User: The target is N-alpha-acetyltransferase 40.

Target sequence: MKRDWRFRPATEADLEFARTLTRRNMMAYYCQYDLLWQEEAFDVAWAGRQNALLCEGQQILGFVSFSRDARALYIRELQLVEVGRGQGLGSWLIVQARDIAFREGRPEVRLTVFKSNPARRLYERMGLAVVGEDECFFRMSVGALRAGSGNV

Starting binder: LQEAIENMDKDPKLFRQELYKFAFGLSEDDRQELRRILDAYRKEGDQARLERELRALFKKQGVDIEPGVREVGKVLVASRPVLFR

In silico complex, binder last:
């Protein structure tokens, strides 16, 4: 049976949920790489992005943040609550992002992931390849692809 | 952002907020250049190079950071992971 996942546009009322979830999910990586969590920088970044909740019915399962340029749709945050994990929601989100990029005429979907984050395996299974790196992060990319094109 | 730098002693929170907005508003190529500048500083600790390269990047965007180049550098270095996630 297909899951009924959808986007719901986020508002300023959702900022605290997004910030708290991101800190909770990512703080271990910040500690691992000896990095400082900076709430003000998160809030400024969030305000300048397109943010959406990930939902099934009335239940909020996480959120996503996007930014864009002519090259790509960028997934800047993808954070799931615990009950939203391990059910294919992350894979579904990647399919949606590739479709959005395709429909908008953007060549690629891009993201950045901590080098030690196992989510990299999900991204690789979905076709993303490493296209750059720095001390803490891999930058990854995949081509835009219309959902239901026969390769999905 | 220029005004926030000139008044950073009076309102350091606004200064940090405006600086973050600037950094997140850069083109992806300029964000990669900023990333390169900050990574080089983390590896080498060359304060003069950091400040020289930051001045050039900000000047390209029409911003003179000379009144507070040291504080601009401190905030950006400390915020590097969040700026480039």
């Amino acid at each position: 049976m297909k899951r009924d996942w959808r986007f719901r546009p986020a508002t300023e009322a959702d900022l605290e949920f997004a910030r708290t979830l991101t800190r909770r999910n990512m703080m271990a990586y910040y500690c691992q790489y000896d990095l400082l969590w900076q709430e003000e920088a998160f809030d400024v970044a969030w305000a300048g992005r397109q943010n959406a909740l990930l939902c099934e019915g009335q239940q909020i399962l996480g959120f996503v943040s996007f930014s864009r340029d002519a090259r790509a749709l960028y997934i800047r945050e993808l954070q799931l609550v615990e009950v939203g994990r391990g059910q294919g929601l992350g894979s579904w989100l990647i399919v949606q992002a590739r479709d959005i990029a395709f429909r908008e005429g953007r060549p690629e979907v891009r993201l950045t992931v901590f080098k030690s984050n196992p989510a990299r395996r999900l991204y690789e299974r979905m076709g993303l390849a490493v296209v750059g790196e720095d001390e803490c992060f891999f930058r990854m990319s995949v081509g835009a692809l219309r959902a239901g094109s026969g390769n999905v | 952002l220029q005004e926030a730098i000139e008044n950073m002693d009076k309102d350091p929170k606004l200064f940090r907020q405006e600086l973050y907005k600037f950094a997140f508003g850069l083109s992806e190529d300029d964000r990669q250049e900023l990333r390169r500048i900050l990574d080089a500083y983390r590896k080498e600790g060359d304060q003069a190079r950091l400040e020289r390269e930051l001045r050039a990047l900000f000047k390209k965007q029409g911003v003179d950071i000379e009144p507070g180049v040291r504080e601009v550098g401190k905030v950006l270095v400390a915020s590097r992971p969040v700026l480039f996630r």

All structures and binding effects here are computed, not measured.

Does P81→Y with R85→D weaken the binder's interaction with the target?

Model: No, the predicted interaction is essentially unaffected, so the starting binder remains the parent. Y81 keeps proline's contact with the target's L35 and also reaches F137. In the binder's tail, D85 trades a salt bridge to target E77 for one to R49 and a backbone hydrogen bond to T112, but puts negative charge near E77. Gains and losses may cancel.

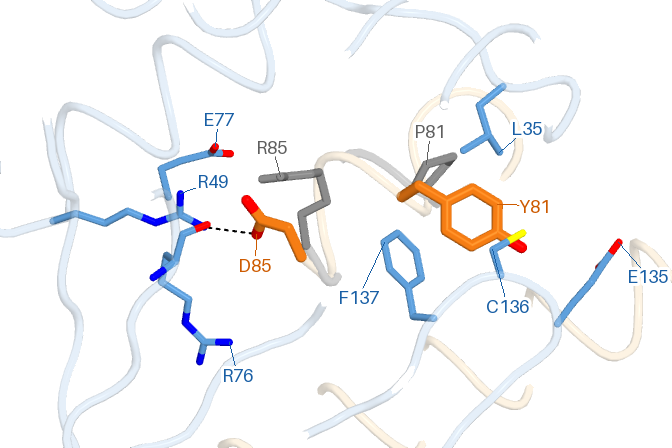
P81→Y and R85→D near target L35, R49, E77 and F137, with old side chains gray, new ones orange and target residues blue. These views use one predicted model apiece and draw its polar contacts as dashes; the description keeps to bonds found in a majority of the models.

User: Could D29→E, R42→M and A78→S cost the binder some grip?

Model: Yes, the modelled grip loosens. In the parent, D29 and R42 form salt bridges with target R71 and E135, and A78 makes a backbone hydrogen bond to target Q38. Methionine cannot supply a salt bridge, but the mutant cannot be placed reliably, so the cause is uncertain.

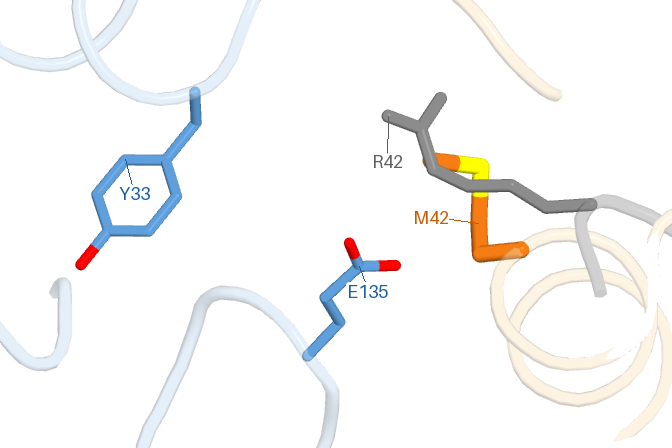
R42→M with target Y33 and E135.

User: Suppose E28→K is introduced. What happens to binding?

Model: Little change is predicted. E28 lies against the target's Y74 and pairs with R76, whereas K28 finds no lasting partner. That pairing seems dispensable here, perhaps offset by a new salt bridge from binder R80 to target D134. The parent stays.

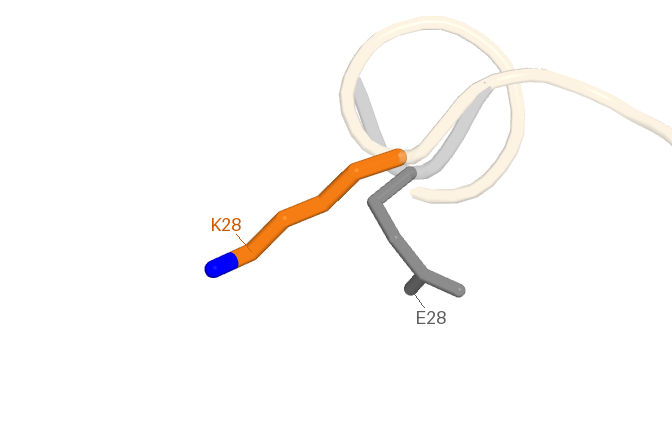
E28→K, with the old binder overlaid on the new pose and no target residue near enough to draw.

User: After Q17→E, R35→K and S79→I, how well does it bind?

Model: About as well as before, by prediction, so none is kept. K35 preserves the salt bridge to target D134. E17 gives up contact with target V44 and sits near the like-charged E40, while I79 rests on target A41 where serine only grazed Q38. These effects may balance.

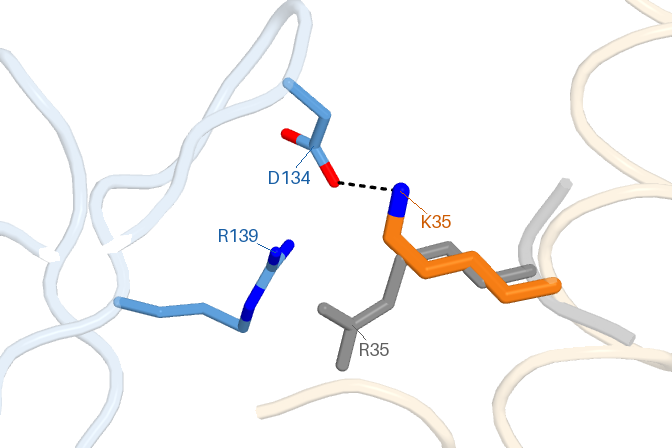
R35→K with target D134 and R139.

User: Would you expect Y20→H with S79→Q to loosen the hold?

Model: Yes, it is expected to loosen. The parent's Y20 hydrogen-bonds to target Q38 and covers E40, A41 and V44 on a target helix. A smaller, more polar histidine may cover them poorly, or glutamine may crowd target Q38, but there is no dependable pose to tell which.

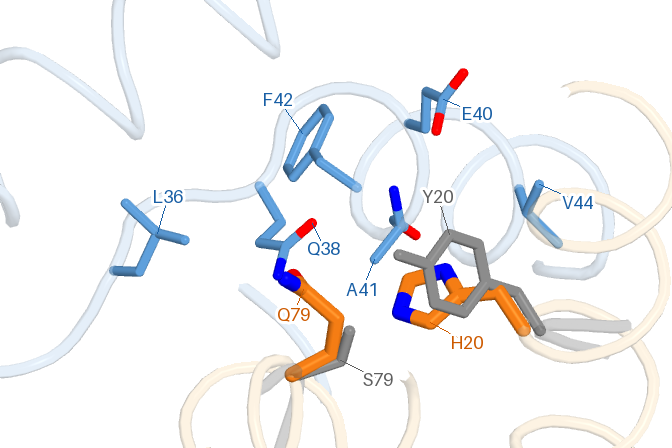
Y20→H and S79→Q overlaid on the parent's pose, with target Q38, E40, A41 and V44.

User: Does P81→G weaken the interaction?

Model: No, the predicted interaction tightens greatly, and this mutant becomes the parent. Proline's contact with target L35 gives way to a backbone hydrogen bond with Y30. Binder S79 and V82 also settle against target Q38, and binder F24 against target A41. Since tyrosine at 81 brings no gain in its double mutant, the benefit plausibly comes from glycine's smallness or flexibility letting the backbone approach.

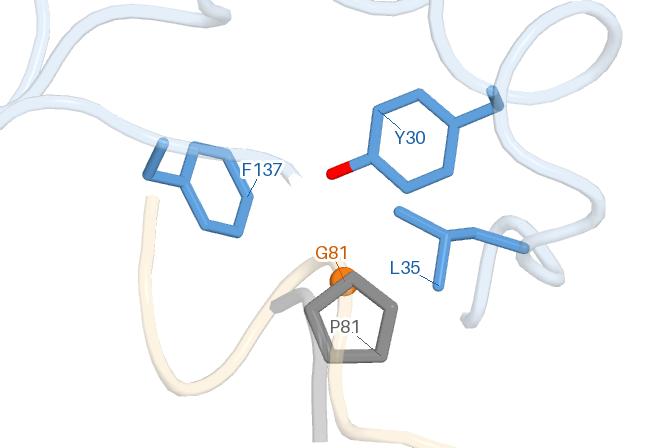
P81→G with target Y30, L35 and F137.

User: Could Q32→E with A78→T cost some grip?

Model: Yes, the computed grip loosens sharply. In the parent, Q32 only brushes target R139, and A78 brushes target L36 and Q38. A branched threonine might fit badly there, but these light contacts do not explain the loss, and the mutant's placement is uncertain.

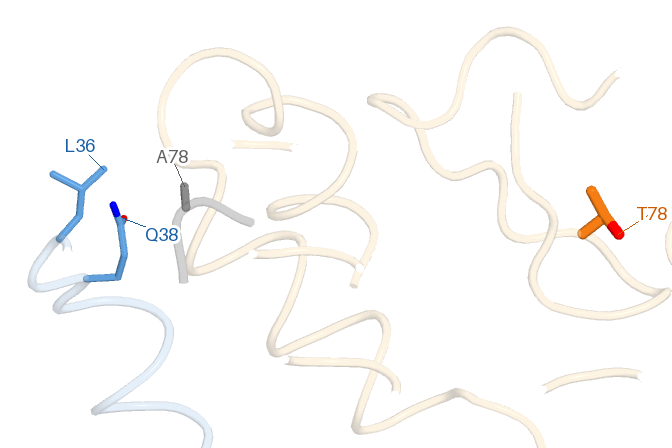
A78→T overlaid on the parent's pose, with target L36 and Q38.

User: Suppose D39→S, Q61→N and R85→H go in together. What happens?

Model: Binding is predicted to improve, and all three carry forward. S39 replaces a negative charge near target E135 with a hydrogen bond to it. H85 keeps arginine's contacts with the target's M26, F114 and F137 and adds a hydrogen bond to E77. Position 61 has no consistent target contact either way, so the other two are likelier contributors, though neither is isolated.

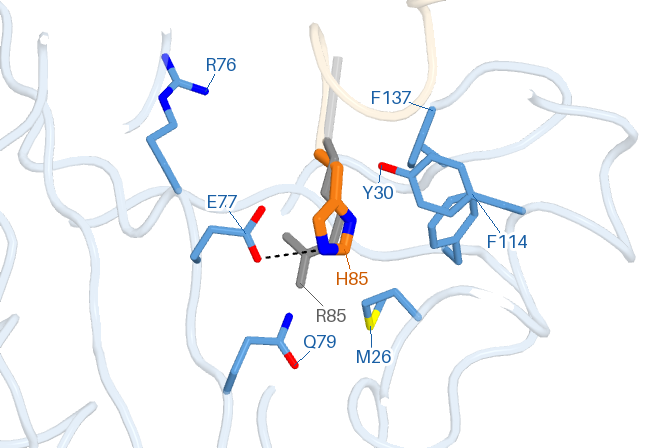
R85→H with target M26, E77, F114 and F137.

User: After E28→L and R35→E, how well does it bind?

Model: Far less well, in the prediction. L28 loses the contacts with target Y74 and R76. E35 gains a salt bridge to target R139, but now faces D134, arginine's former partner, with a like charge. Binder S39 also loses its bond to target E135. Because E28→K is tolerated in the starting binder, the reversal at 35 is the stronger suspect.

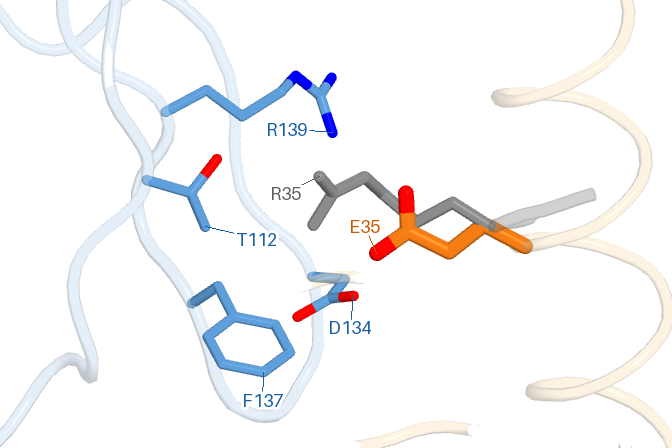
R35→E with target D134 and R139.

User: Would you expect R16→K, Y20→F and V82→L to loosen the hold?

Model: Yes, the modelled hold loosens greatly. K16 loses the salt bridge to target E40, while F20 covers the same residues as tyrosine. L82 still sits among the target's Y30, W37, Q38, A41 and F42, but binder positions 81 and 82 both lose their backbone hydrogen bonds to Y30. The longer leucine may push the backbone away, although the other mutations could contribute.

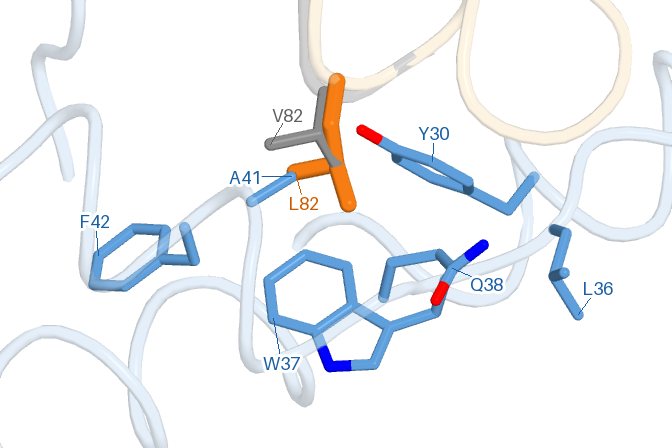
V82→L with target Y30, W37, Q38, A41 and F42.

User: Does combining R31→Y, G81→S and V82→N weaken the interaction?

Model: Yes, it weakens the predicted interaction severely. Y31 removes a positive charge near target R76 but finds no partner. S81 leans on target Y30 and L35, and N82 hydrogen-bonds to the target's Q38 backbone while leaving Y30, W37 and F42. Both backbone bonds to Y30 disappear. A polar side chain probably suits this aromatic pocket poorly, and serine may obstruct the close approach.

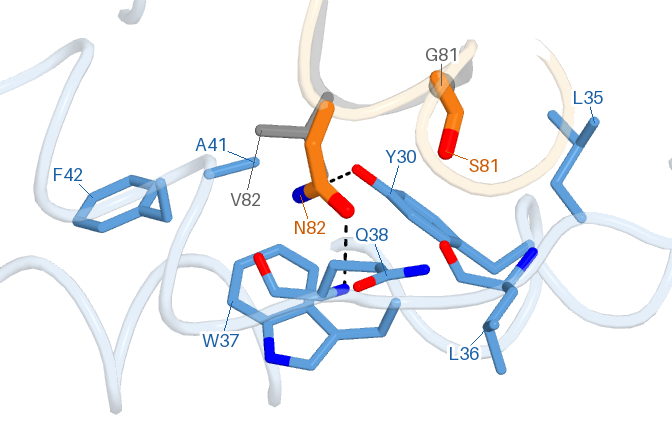
G81→S and V82→N with target Y30, L35, W37, Q38 and F42.

User: Could Q17→R with R80→Y cost some grip?

Model: No, the computed grip tightens, making this the new parent. Y80 gives up a salt bridge to target E135 to lie against L35 and F137 and hydrogen-bond to D134. Tyrosine suits such a patch, offering a ring for the nonpolar residues and a hydroxyl for the acid. Binder A78 also gains a backbone bond to target Q38. Position 17 only skims target V44 before and after, so Y80 is the likelier cause, though untested alone.

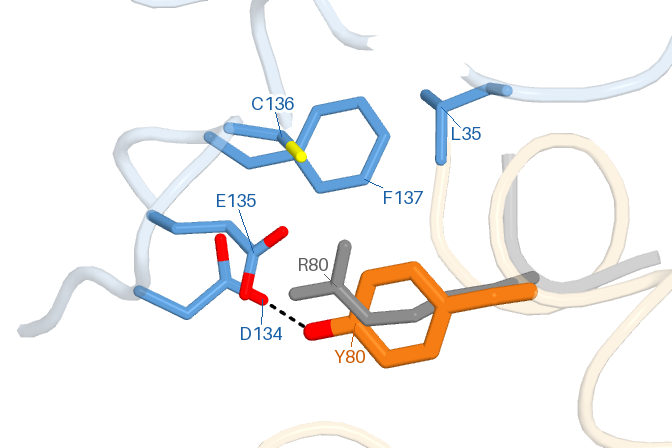
R80→Y with target L35, D134, E135 and F137.

User: Suppose R16→E, R42→A and V82→F are introduced. What happens to binding?

Model: It is predicted to weaken sharply. E16 loses the salt bridge to target E40. A42 loses the one to target E135, along with hydrogen bonds to the backbone of Y33 and D34. F82 occupies valine's pocket, but the backbone bonds from binder 81 and 82 to target Y30 vanish, as with leucine. Both excess bulk and the lost arginine contacts could matter.

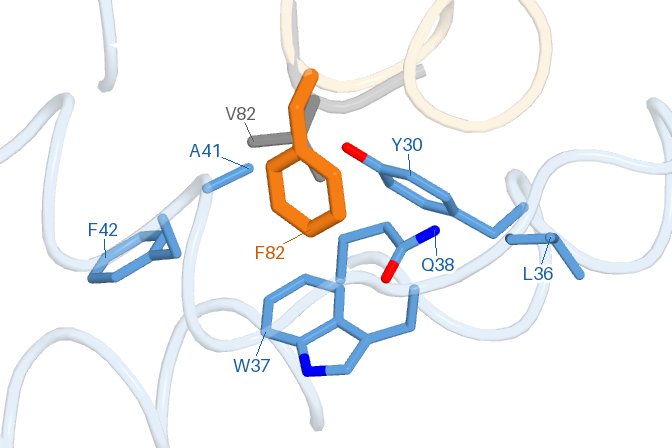
V82→F with target Y30, W37, Q38, A41 and F42.

User: After Y20→I and S39→Y, how well does it bind?

Model: Less well than the parent, as modelled. I20 still touches target E40, A41 and V44, and Y39 rests on target E135, which serine only grazed. However, binder K21, F24 and A78 lose their respective contacts with target V44, A41 and Q38. Replacing a flat ring with a branched side chain at 20 may shift how the helices meet, though Y39 could share responsibility.

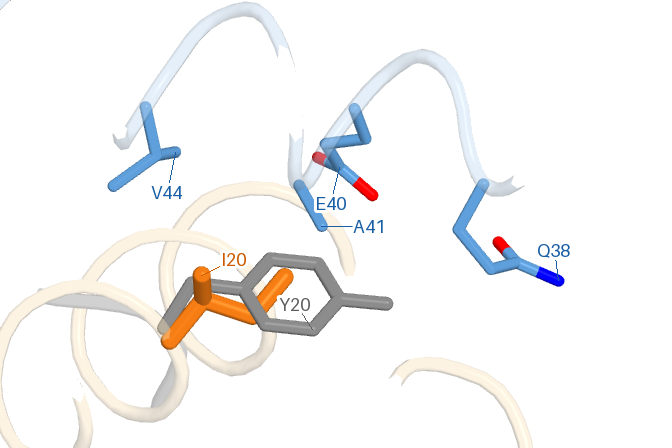
Y20→I with target Q38, E40, A41 and V44.

User: Would you expect Q32→W to loosen the hold?

Model: No, the predicted hold is about the same, and the parent stays. Tryptophan keeps glutamine's contact with target R139 and extends to D134, but binder Y80 loses its hydrogen bond to that aspartate. New hydrogen bonds from binder S39 and H85 apparently bring no net gain.

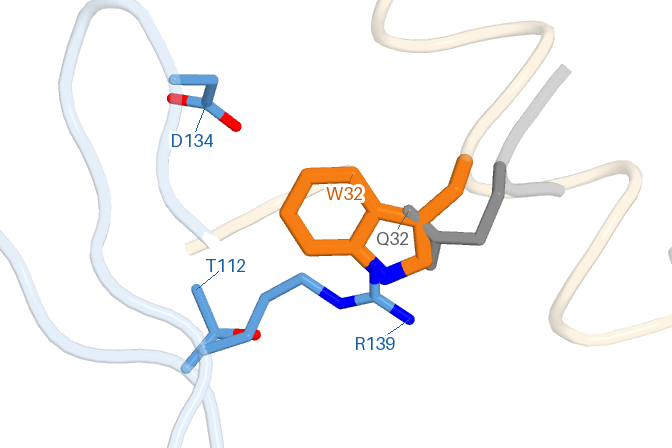
Q32→W with target T112, D134 and R139.

User: Does A23→V with K59→R weaken the interaction?

Model: No, the computed interaction is essentially unaffected, and neither is kept. Neither position engages the target steadily before or after, which probably explains the tolerance. Nearby, binder F24 exchanges contact with target A41 for V44.

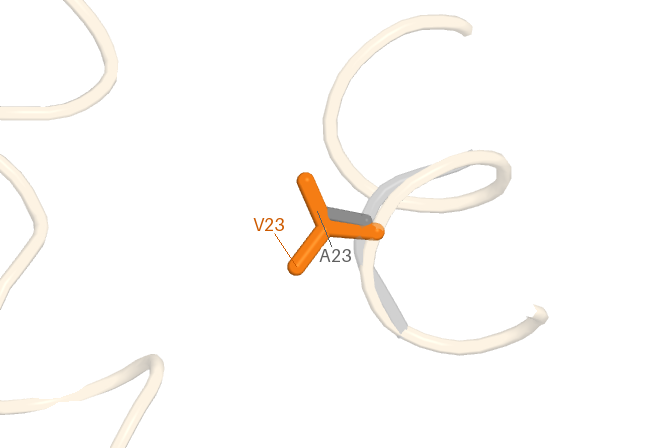
A23→V, with no target residue near enough to draw.

User: Could R16→M cost some grip?

Model: No, the modelled grip stays much as before, leaving the parent in place. Methionine loses the salt bridge to target E40, while binder Q32 and H85 gain hydrogen bonds to target R139 and Y30. The bridge therefore looks dispensable, suggesting that its loss alone does not explain the mutants containing R16→K or R16→E. Both also alter binder V82.

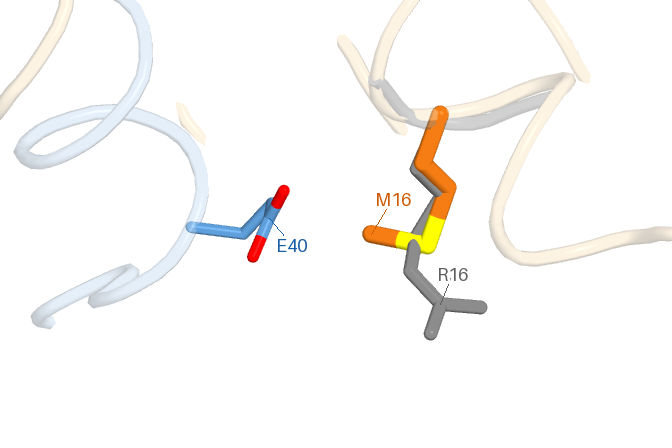
R16→M with target E40.

User: Which design is best overall, and what does this target want from a binder?

Model: The best carries Q17→R, D39→S, Q61→N, R80→Y, P81→G and R85→H, and is predicted to bind far better than the starting binder, with a confidently modelled interface.

Its sequence: LQEAIENMDKDPKLFRRELYKFAFGLSEDDRQELRRILSAYRKEGDQARLERELRALFKKNGVDIEPGVREVGKVLVASYGVLFH

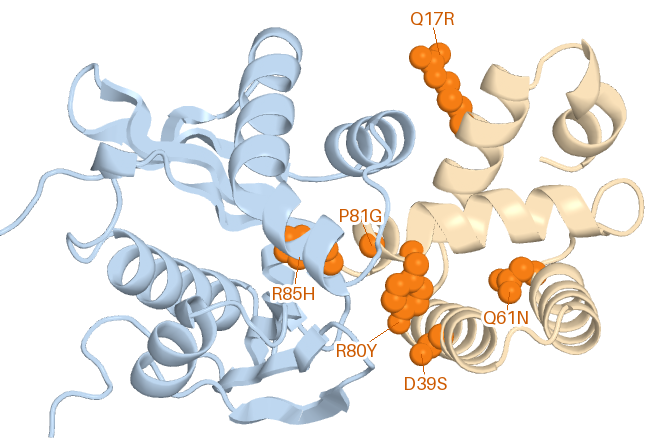
The whole final complex, with the target pale blue, the binder pale orange and side chains that differ from the start as orange spheres.

The predictions favor a close fit around the target's Y30. Glycine at binder position 81 has the clearest support, and valine at 82 fills the neighboring aromatic pocket while both keep backbone hydrogen bonds to Y30. Rings that can also hydrogen-bond appear to suit the flanks: binder Y80 against target L35, F137 and D134, and binder H85 against target M26, F114, F137 and E77.

Elsewhere, the evidence comes from combined mutations. It favors tyrosine at binder 20 over the target helix bearing A41 and V44, positive side chains at 35 and 42 facing target D134 and E135, a small neutral residue at 39, and alanine at 78. Binder positions 16, 28 and 32 each tolerate a very different side chain.

The changes to avoid, on these predictions, are larger or polar residues at 82, a side chain at 81, negative charge at 35, and replacing the binder's Y20, R42 or A78.